User: The target is a CIA30 family protein from a Gammaproteobacteria bacterium: MTLLQKMMVLMVTLSSSAAAEPLRVMGKDSIQTDMGWQVVNDTVMGGRSNSSFVSKNEQLQFSGRLNTNGGGFASLRSNRQDWDLSGFSVVRLKVRGDGRTFRFRLYVDDDRASYQNDFATTAGEWQVVELPIDAFYASWRGRRLERPPLAAADIAGMGLILADGIDGRFDLTLDWIELDHAGAPHNRKISKDDEQ

The starting antibody Fv, with heavy (HC) and light (LC) chains each numbered sequentially: VH: EVQLVESGGGLVQPGRSLRLSCAASGFTFGNSYMHWVRQAPGKGLEWVSGIDFDWNTKDYADSVKGRFTISRDNAKNSLYLQMNSLRAEDTALYYCAKEAGSEISPDIIFDYWGQGTLVTVSS VL: DIQMTQSPSSLSASVGDRVTITCRASQSEGPYVNWFQHKPGKAPKLLIYGDDSLASGVPSRFSGSGSGTDFTLTISSLQPEDFATYYCQQSDEEPYATFGQGTKLEIK

Backbone model:
């Protein structure tokens, strides 16, 4: 378990430095080099949605075509991440969508539920979305479950899903994902230019 | 073509252990929820266990909880069932089943099944 | 926990007959019902999913219907290859899946 121990030590070190600053977990200068993204779509019960992702310029481009006949979702999941995100209260995403509403997911170990929250996009516009961690709701296969509010310390992975019930092409680009504190300024110190 | 091929069944005494395997092909195994379903002689189908494809979430029927362990190896496209403390009532034909993988629907659909491997637990 | 009760337990019919098999769930808030065909020595085969959707490659003589707690599988004109045991199945968070006890369809 040397890899897990090494990652735990790294997570503790980064957590101790996050008192006044956001923690970037995906994107340029993030603490992660590879989120291990994988596509998961609807399947053979008439599901004909397709999707793919491209990691380019340290951005994630998630695109494809939703087909609601016999299915109706396209999704993307990270692998398990050995983070220590305790102390954070919000997730912020810098995204450019196509006008569709997407769902951001947070996964925890040993729970079949995913915690999720919706975010709307304005076609072609970059926006920063703020998702309070305690506003994520537990869901299992489309049903809301009763669970305690999500604790940031339990987050083990992340994901995206499109299941808005609308056929057709979709596009979502993520520039970065950050963990931050409630009430913190939205504008953070940027050591380099953000892509627009 | 989707194929699921179970193996590892046999005759064992009560209290002993057995490990079943299921070799999968014809689909993206690493993106599919996988299950074991059994059929005791003269009985209907009974769901036994299921496994998530990446978060290691494992589920068991009450009748096997604490005795059986489901696992998978995505690099080998293989599903496993470790069966410990076997009892006579575990005698069954054990099927490997693929779920149709709906992340947004409560409908759990077993769209492909193997031919089964027979486990007989007898003194 | 959901329990699924099929009727009849067995049924005799002739080629060309219309056959109806029913399944009752113990709870009305269960998810959709799926139907399977199972022949001895063969893998079970999905026929109907989501109450009434025909699985890929299944002949159109098979249909499903129902709502609430009462569900049916219908074979509109029985063929020789349709003699088998049929199972309904429903899902929940726990147990993950519950099958009916089966209906054996035999040649008359």
């Amino acid at each position: 378990m040397t890899l897990l121990q090494k990652m735990m030590v790294l997570m503790v070190t980064l957590s101790s430095s996050a008192a006044a600053e956001p923690l970037r977990v995906m994107g340029k200068d993030s603490i992660q080099t590879d989120m291990g993204w994988q596509v998961v779509n609807d399947t053979v019960m008439g599901g004909r949605s397709n999707s793919s992702f491209v990691s380019k310029n340290e951005q994630l481009q998630f695109s494809g075509r939703l087909n609601t006949n016999g299915g109706g979702f396209a999704s993307l999941r990270s692998n398990r991440q050995d983070w220590d995100l305790s102390g954070f209260s919000v997730v912020r995403l810098k995204v450019r969508g196509d006008g569709r509403t997407f769902r951001f997911r947070l996964y925890v170990d040993d729970d079949r539920a995913s915690y999720q929250n919706d975010f709307a996009t304005t076609a072609g516009e970059w926006q920063v979305v703020e998702l309070p961690i305690d506003a994520f709701y537990a869901s299992w296969r489309g049903r809301r479950l009763e669970r305690p509010p999500l604790a940031a310390a339990d987050i083990a992975g992340m994901g995206l899903i499109l299941a808005d019930g609308i056929d057709g092409r979709f596009d979502l680009t993520l520039d970065w994902i950050e963990l931050d504190h409630a009430g913190a300024p939205h504008n953070r110190k940027i050591s380099k230019d953000d892509e627009q | 073509e989707v194929q699921l091929v179970e193996s590892g069944g046999g005759l064992v005494q009560p209290g002993r252990s057995l490990r079943l395997s299921c070799a999968a092909s014809g689909f993206t195994f690493g993106n599919s929820y996988m299950h074991w379903v059994r059929q005791a002689p003269g009985k209907g189908l009974e769901w036994v266990s299921g496994i998530d494809f990446d978060w290691n979430t494992k589920d068991y029927a009450d009748s096997v909880k604490g005795r059986f362990t489901i696992s998978r190896d995505n690099a080998k496209n293989s599903l496993y069932l470790q069966m410990n403390s076997l009892r006579a009532e575990d005698t069954a034909l054990y099927y490997c089943a693929k779920e149709a993988g709906s992340e947004i629907s409560p409908d759990i659909i077993f769209d492909y099944w193997g031919q089964g491997t027979l486990v007989t637990v007898s003194s | 926990d959901i329990q699924m009760t099929q009727s009849p337990s067995s049924l005799s019919a002739s080629v060309g007959d219309r056959v109806t098999i029913t399944c009752r769930a113990s709870q009305s808030e269960g998810p959709y019902v799926n139907w399977f065909q199972h022949k001895p020595g063969k893998a079970p085969k999905l026929l109907i999913y989501g109450d009434d959707s025909l699985a890929s490659g299944v002949p159109s003589r098979f249909s499903g219907s129902g709502s609430g707690t009462d569900f049916t599988l219908t074979i509109s004109s029985l063929q020789p290859e349709d003699f088998a045991t049929y199972y309904c199945q429903q899902s929940d968070e726990e147990p993950y899946a519950t099958f009916g006890q089966g209906t054996k369809l035999e040649i008359k």

All structures and binding effects here are computed, and none has been tested experimentally.

How do HC Tyr33Gln and LC Tyr49Ile affect recognition of the target?

Model: Predicted recognition suffers badly. In the starting design, HC Tyr33 lies against target Arg141, while LC Tyr49 only grazes target Gly70. The variant has no reliable pose, so its contacts are unknown. Losing an aromatic face against arginine is a plausible cause, though neither swap is tested alone. The starting design remains the current lead.

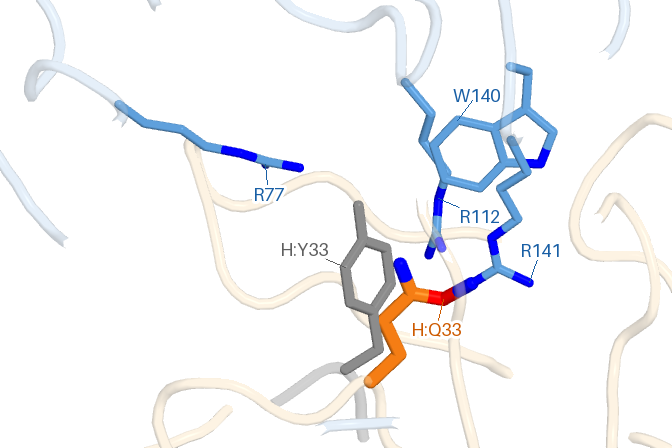
HC Tyr33Gln near target Arg77, Arg112, Trp140 and Arg141, with the old side chain gray, the new one orange and target residues blue. Each close-up shows one of several predicted models, with close polar atoms joined by dashes; only those that persist from model to model count as bonds in the text.

User: Would HC Phe53Gln with HC Pro106Arg likely compromise the binder's hold?

Model: Yes, the predicted hold weakens, so neither is kept. HC Phe53 rests on target Val40 and Arg77, and HC Pro106 on target Arg143. The variant cannot be placed with confidence. Glutamine gives up a hydrophobic ring, and the new arginine could repel target Arg143, so either might contribute.

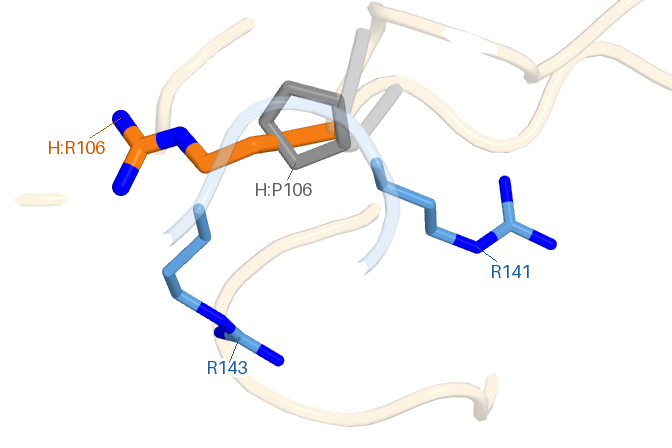
HC Pro106Arg near target Arg141 and Arg143.

User: Gain, loss or no change from HC Ile104Thr with LC Tyr96Lys?

Model: Essentially no predicted change, and the current lead stands. HC Ile104 touches target Gly72, Phe73 and Ala163, whereas the smaller threonine keeps only Phe73. LC Lys96 loses the tyrosine's contact with target Trp140, and LC Asp92 loses its salt bridge to target Arg143. LC Pro95 now meets Trp140, which may partly compensate.

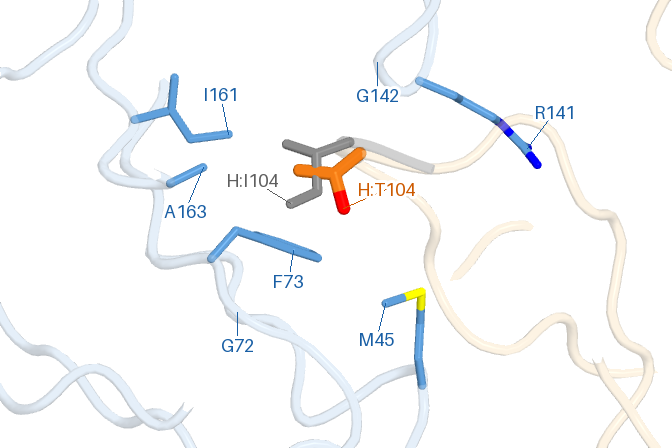
HC Ile104Thr among target Met45, Gly72, Phe73, Ile161 and Ala163.

User: What do HC Asp59Asn and HC Glu99Gly do to recognition?

Model: Recognition is predicted to fall sharply, and both are dropped. HC Asp59 forms a salt bridge with target Arg112, and HC Glu99 another with target Arg141. Both negative charges disappear, and no dependable pose emerges. These arginines probably favor acidic partners, but the two losses cannot be separated.

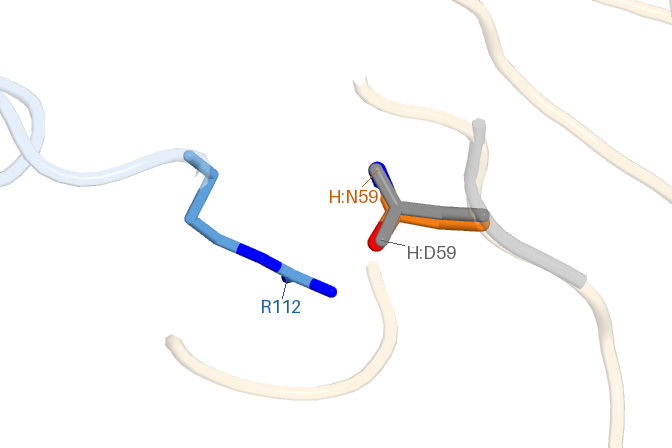
HC Asp59Asn beside target Arg112, with the variant overlaid on the earlier design's pose.

User: Would HC Thr57His and HC Glu103Val loosen the binder's grip?

Model: Yes, severely in the prediction, so the current lead stays. HC Thr57 touches target Arg112. HC Glu103 does much more: it lies against target Phe73, forms salt bridges with target Arg77 and Arg105, and hydrogen bonds to Arg105 through its backbone. The variant's placement is uncertain. Valine cannot form salt bridges, making it the likelier cause, although the histidine may also matter.

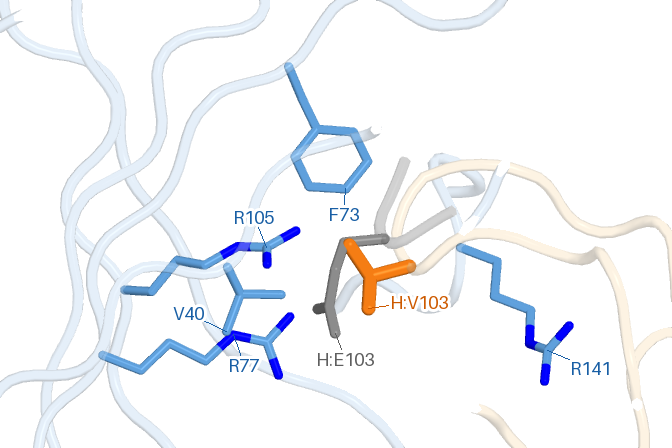
HC Glu103Val among target Val40, Phe73, Arg77, Arg105 and Arg141.

User: Is HC Asp59Gln with HC Ile104Val a gain, a loss or neither?

Model: Neither, as modelled, and they are not adopted. HC Gln59 still leans on target Arg112, but without the salt bridge. HC Val104, like threonine earlier, keeps target Phe73 while losing Gly72 and Ala163. This suggests that the charge at HC 59 is dispensable when contact survives, and that HC 104 tolerates a smaller neutral residue.

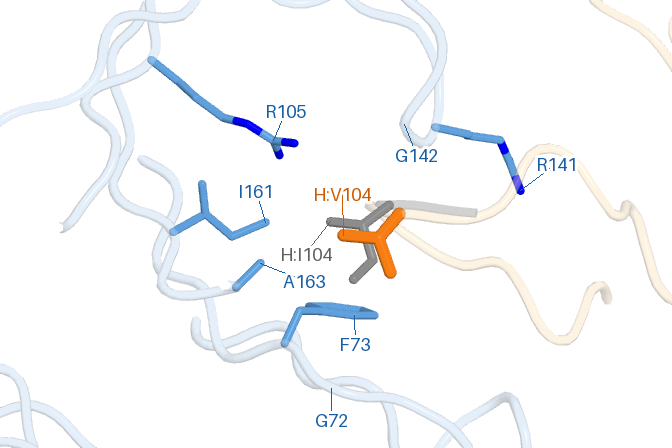
HC Ile104Val near target Gly72, Phe73, Ile161 and Ala163.

User: How does recognition respond to HC Thr57Pro and LC Tyr49Trp?

Model: Predicted recognition looks much the same, leaving the current lead in place. HC Pro57 adds target Asp110 and Asp111 to the threonine's contact with Arg112. LC Trp49 settles against target Val44, Met45 and Gly70, where tyrosine only brushed Gly70. The contacts do not explain why this broader coverage brings no benefit.

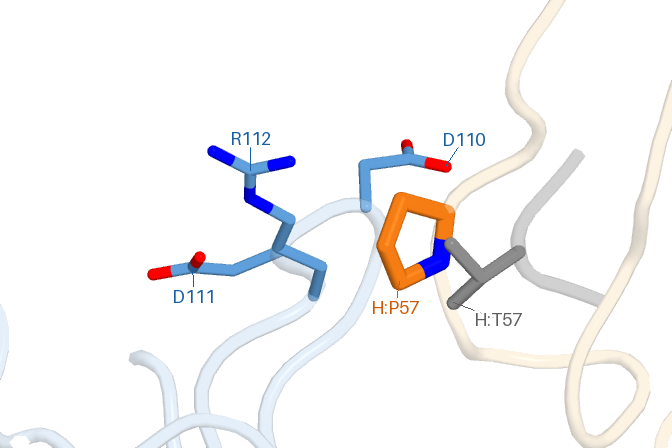
HC Thr57Pro beside target Asp110, Asp111 and Arg112.

User: Would HC Gly101Tyr with LC Glu93Tyr compromise the hold?

Model: Unlikely; the predicted hold tightens, and this variant becomes the current lead. HC Gly101 only skims target Asn41, Thr43 and Phe73, but tyrosine there lies against target Val40 and Arg141 and hydrogen bonds to Arg77.

LC Glu93 touches only target Trp140. Its replacement nestles against target Arg112, Trp140 and Leu145, hydrogen bonds to Asp111 and Arg147, and bonds through its backbone to Arg112. HC Asp59 also gains packing on target Arg112, and HC Pro106 on target Trp140. Tyrosine's ring and hydroxyl seem suited to these mixed hydrophobic and charged patches, though neither swap can take sole credit.

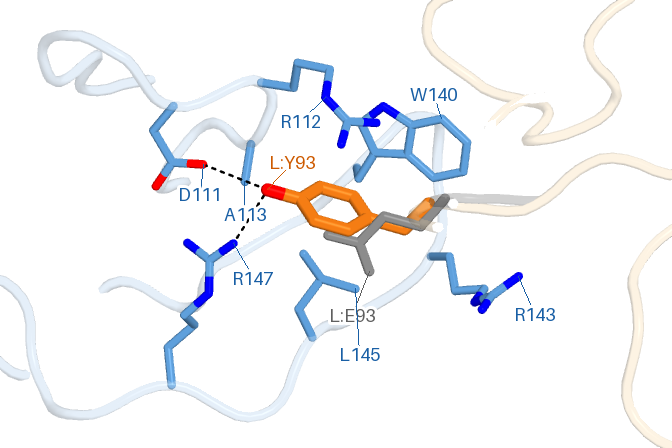
LC Glu93Tyr among target Asp111, Arg112, Trp140, Leu145 and Arg147.

User: Gain, loss or no change from HC Gly30Ser and HC Asp54Tyr?

Model: A predicted gain, and both join the current lead. HC Ser30 has no stable contact, where glycine grazed target Gln38. HC Tyr54 replaces a salt bridge to target Arg77 with packing against it.

Next door, HC Trp55 gains a hydrogen bond to the backbone of target Ser78, and one from its own backbone to target Arg80. HC Tyr101 trades its bond to target Arg77 for a backbone-to-backbone bond with target Thr43. The benefit may come from this resettling of neighbors as much as from either new side chain.

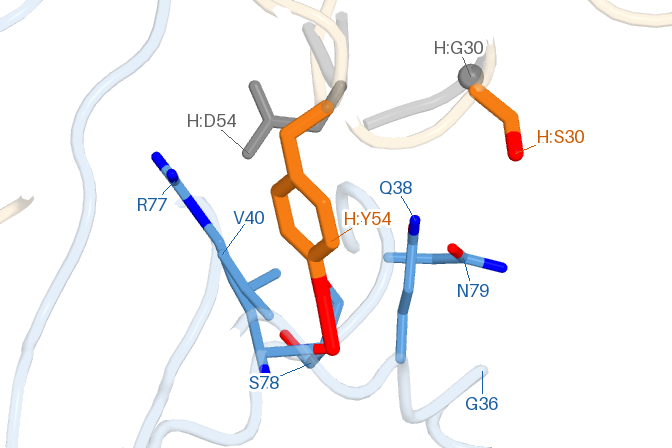
HC Asp54Tyr and HC Gly30Ser near target Gln38, Val40, Arg77, Ser78 and Asn79.

User: What happens to recognition with HC Ala100Gly and HC Ile104Lys?

Model: It suffers greatly in the prediction, and neither carries forward. HC Ala100 lightly touches target Thr43 and Val44, while HC Ile104 sits on target Gly72 and Phe73. The variant yields no trustworthy pose. Lysine may be a poor fit for that nonpolar contact, and glycine may make the binder's loop too flexible.

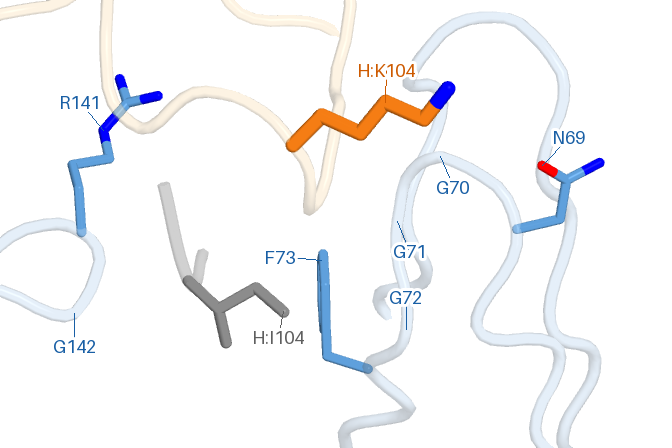
HC Ile104Lys near target Gly71, Gly72 and Phe73, with the variant overlaid on the earlier design's pose.

User: Are HC Trp55Phe and HC Ile104Asp likely to weaken the hold?

Model: Yes, the modelled hold weakens, so the current lead stays. HC Trp55 covers target Asn79, Arg80, Tyr107, Ala156 and Gly157. Phenylalanine keeps Arg80, Tyr107 and Ala156 and adds Val108 and Asp109, but loses the hydrogen bonds to Ser78 and Arg80.

HC Asp104 exchanges packing on target Gly72 and Phe73 for salt bridges with target Arg103 and Arg105, and HC Ser102 loses its backbone bond to target Arg141. The new salt bridges apparently cannot make up for these losses.

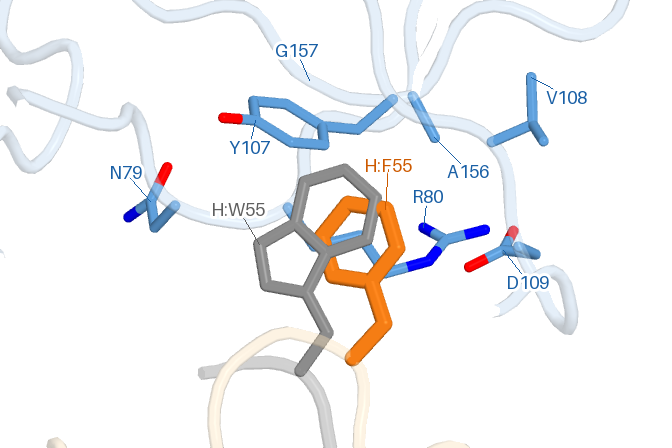
HC Trp55Phe among target Arg80, Tyr107, Val108, Asp109 and Ala156.

User: Do HC Asn31Leu and HC Trp55Asn bring a gain, a loss or no change?

Model: A predicted loss, and both are set aside. HC Leu31 rests on target Gln38 and Val44, where asparagine only brushed Gln38. HC Asn55 gives up all the tryptophan's contacts for a hydrogen bond to the backbone of target Asp111, and HC Ser102 again loses its bond to target Arg141. A small polar group probably cannot replace the broad indole ring.

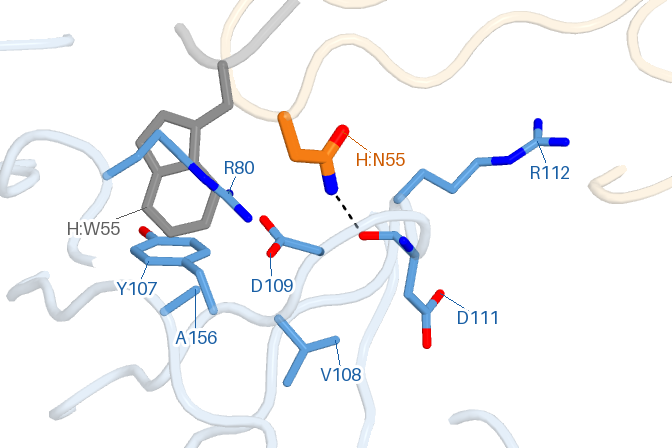
HC Trp55Asn near target Arg80, Tyr107, Asp111 and Ala156.

User: How well is the target recognized with HC Trp55Ser and LC Asp92Ile?

Model: Less well, by prediction, so neither is retained. HC Ser55 merely skims target Arg80 and Asp110 through Arg112, abandoning the tryptophan's packing and hydrogen bonds. LC Ile92 loses the salt bridge to target Arg143 and finds no lasting partner. That bridge also vanished in an earlier variant with little net effect, which points toward the tryptophan, though every HC 55 replacement comes with a second swap.

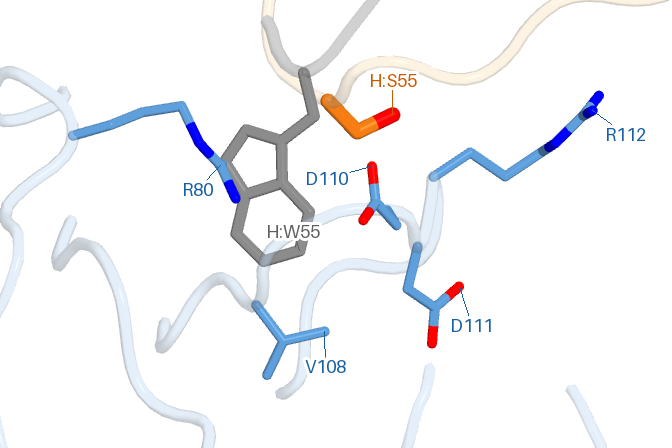
HC Trp55Ser near target Arg80, Asp110, Asp111 and Arg112, with the earlier binder overlaid on the new pose.

User: Would HC Asp59Asn with LC Tyr93Lys compromise the hold?

Model: Yes, the predicted hold is far weaker, and the current lead is unchanged. Neither new residue keeps a stable contact. Target Arg112 loses both HC Asp59 and LC Tyr93 as partners, and the tyrosine's contacts with target Trp140, Leu145 and Arg147 go too. HC Trp55 also loses its bonds to target Ser78 and Arg80. Nearby arginines may repel the lysine, but Asp59Asn appears in two strongly unfavorable variants and could share the blame.

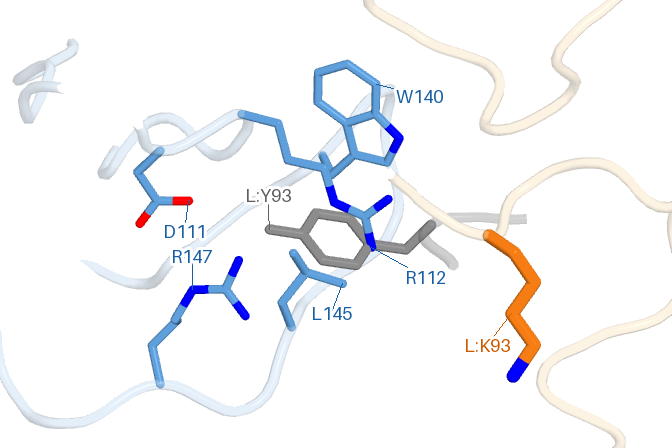
LC Tyr93Lys among target Asp111, Arg112, Trp140, Leu145 and Arg147.

User: Which design comes out best overall?

Model: The one carrying HC Gly30Ser, HC Asp54Tyr, HC Gly101Tyr and LC Glu93Tyr. Its modelled interface is confident, and it is predicted to bind far better than the start: VH: EVQLVESGGGLVQPGRSLRLSCAASGFTFSNSYMHWVRQAPGKGLEWVSGIDFYWNTKDYADSVKGRFTISRDNAKNSLYLQMNSLRAEDTALYYCAKEAYSEISPDIIFDYWGQGTLVTVSS VL: DIQMTQSPSSLSASVGDRVTITCRASQSEGPYVNWFQHKPGKAPKLLIYGDDSLASGVPSRFSGSGSGTDFTLTISSLQPEDFATYYCQQSDYEPYATFGQGTKLEIK

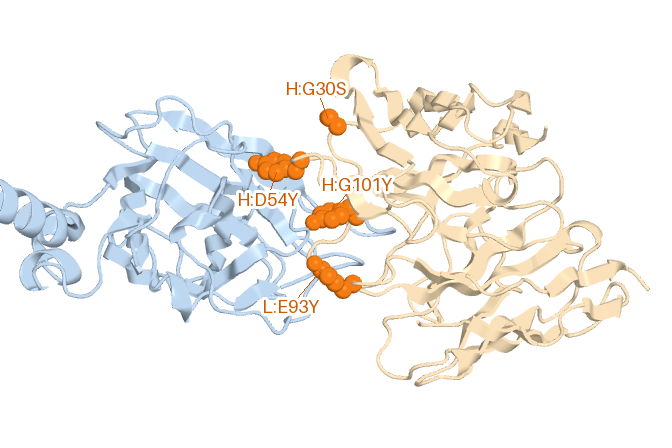
The final complex, with the target pale blue, the binder pale orange and side chains that differ from the start as orange spheres.

User: What does this target want from a binder?

Model: The predictions favor aromatic and acidic side chains against its arginine-rich surface. The aromatic contacts come from HC Trp55 on target Arg80 and Tyr107, HC Tyr54 on target Arg77, HC Tyr101 on target Phe73 and Arg141, and LC Tyr93 on target Arg112, Trp140 and Leu145. HC Tyr33, Phe53 and Pro106 also look worth keeping.

Acids are favored at HC 99 and 103, facing target Arg141 and Arg105. HC 59 accepts aspartate or, in the one pairing tried, glutamine against target Arg112. HC 104 suits a compact neutral residue on target Phe73.

Since the swaps all come in pairs, individual effects remain inferences. Even so, the predictions argue against shrinking HC Trp55, charging HC 104, placing asparagine at HC 59, or adding positive charge at HC 106 or LC 93.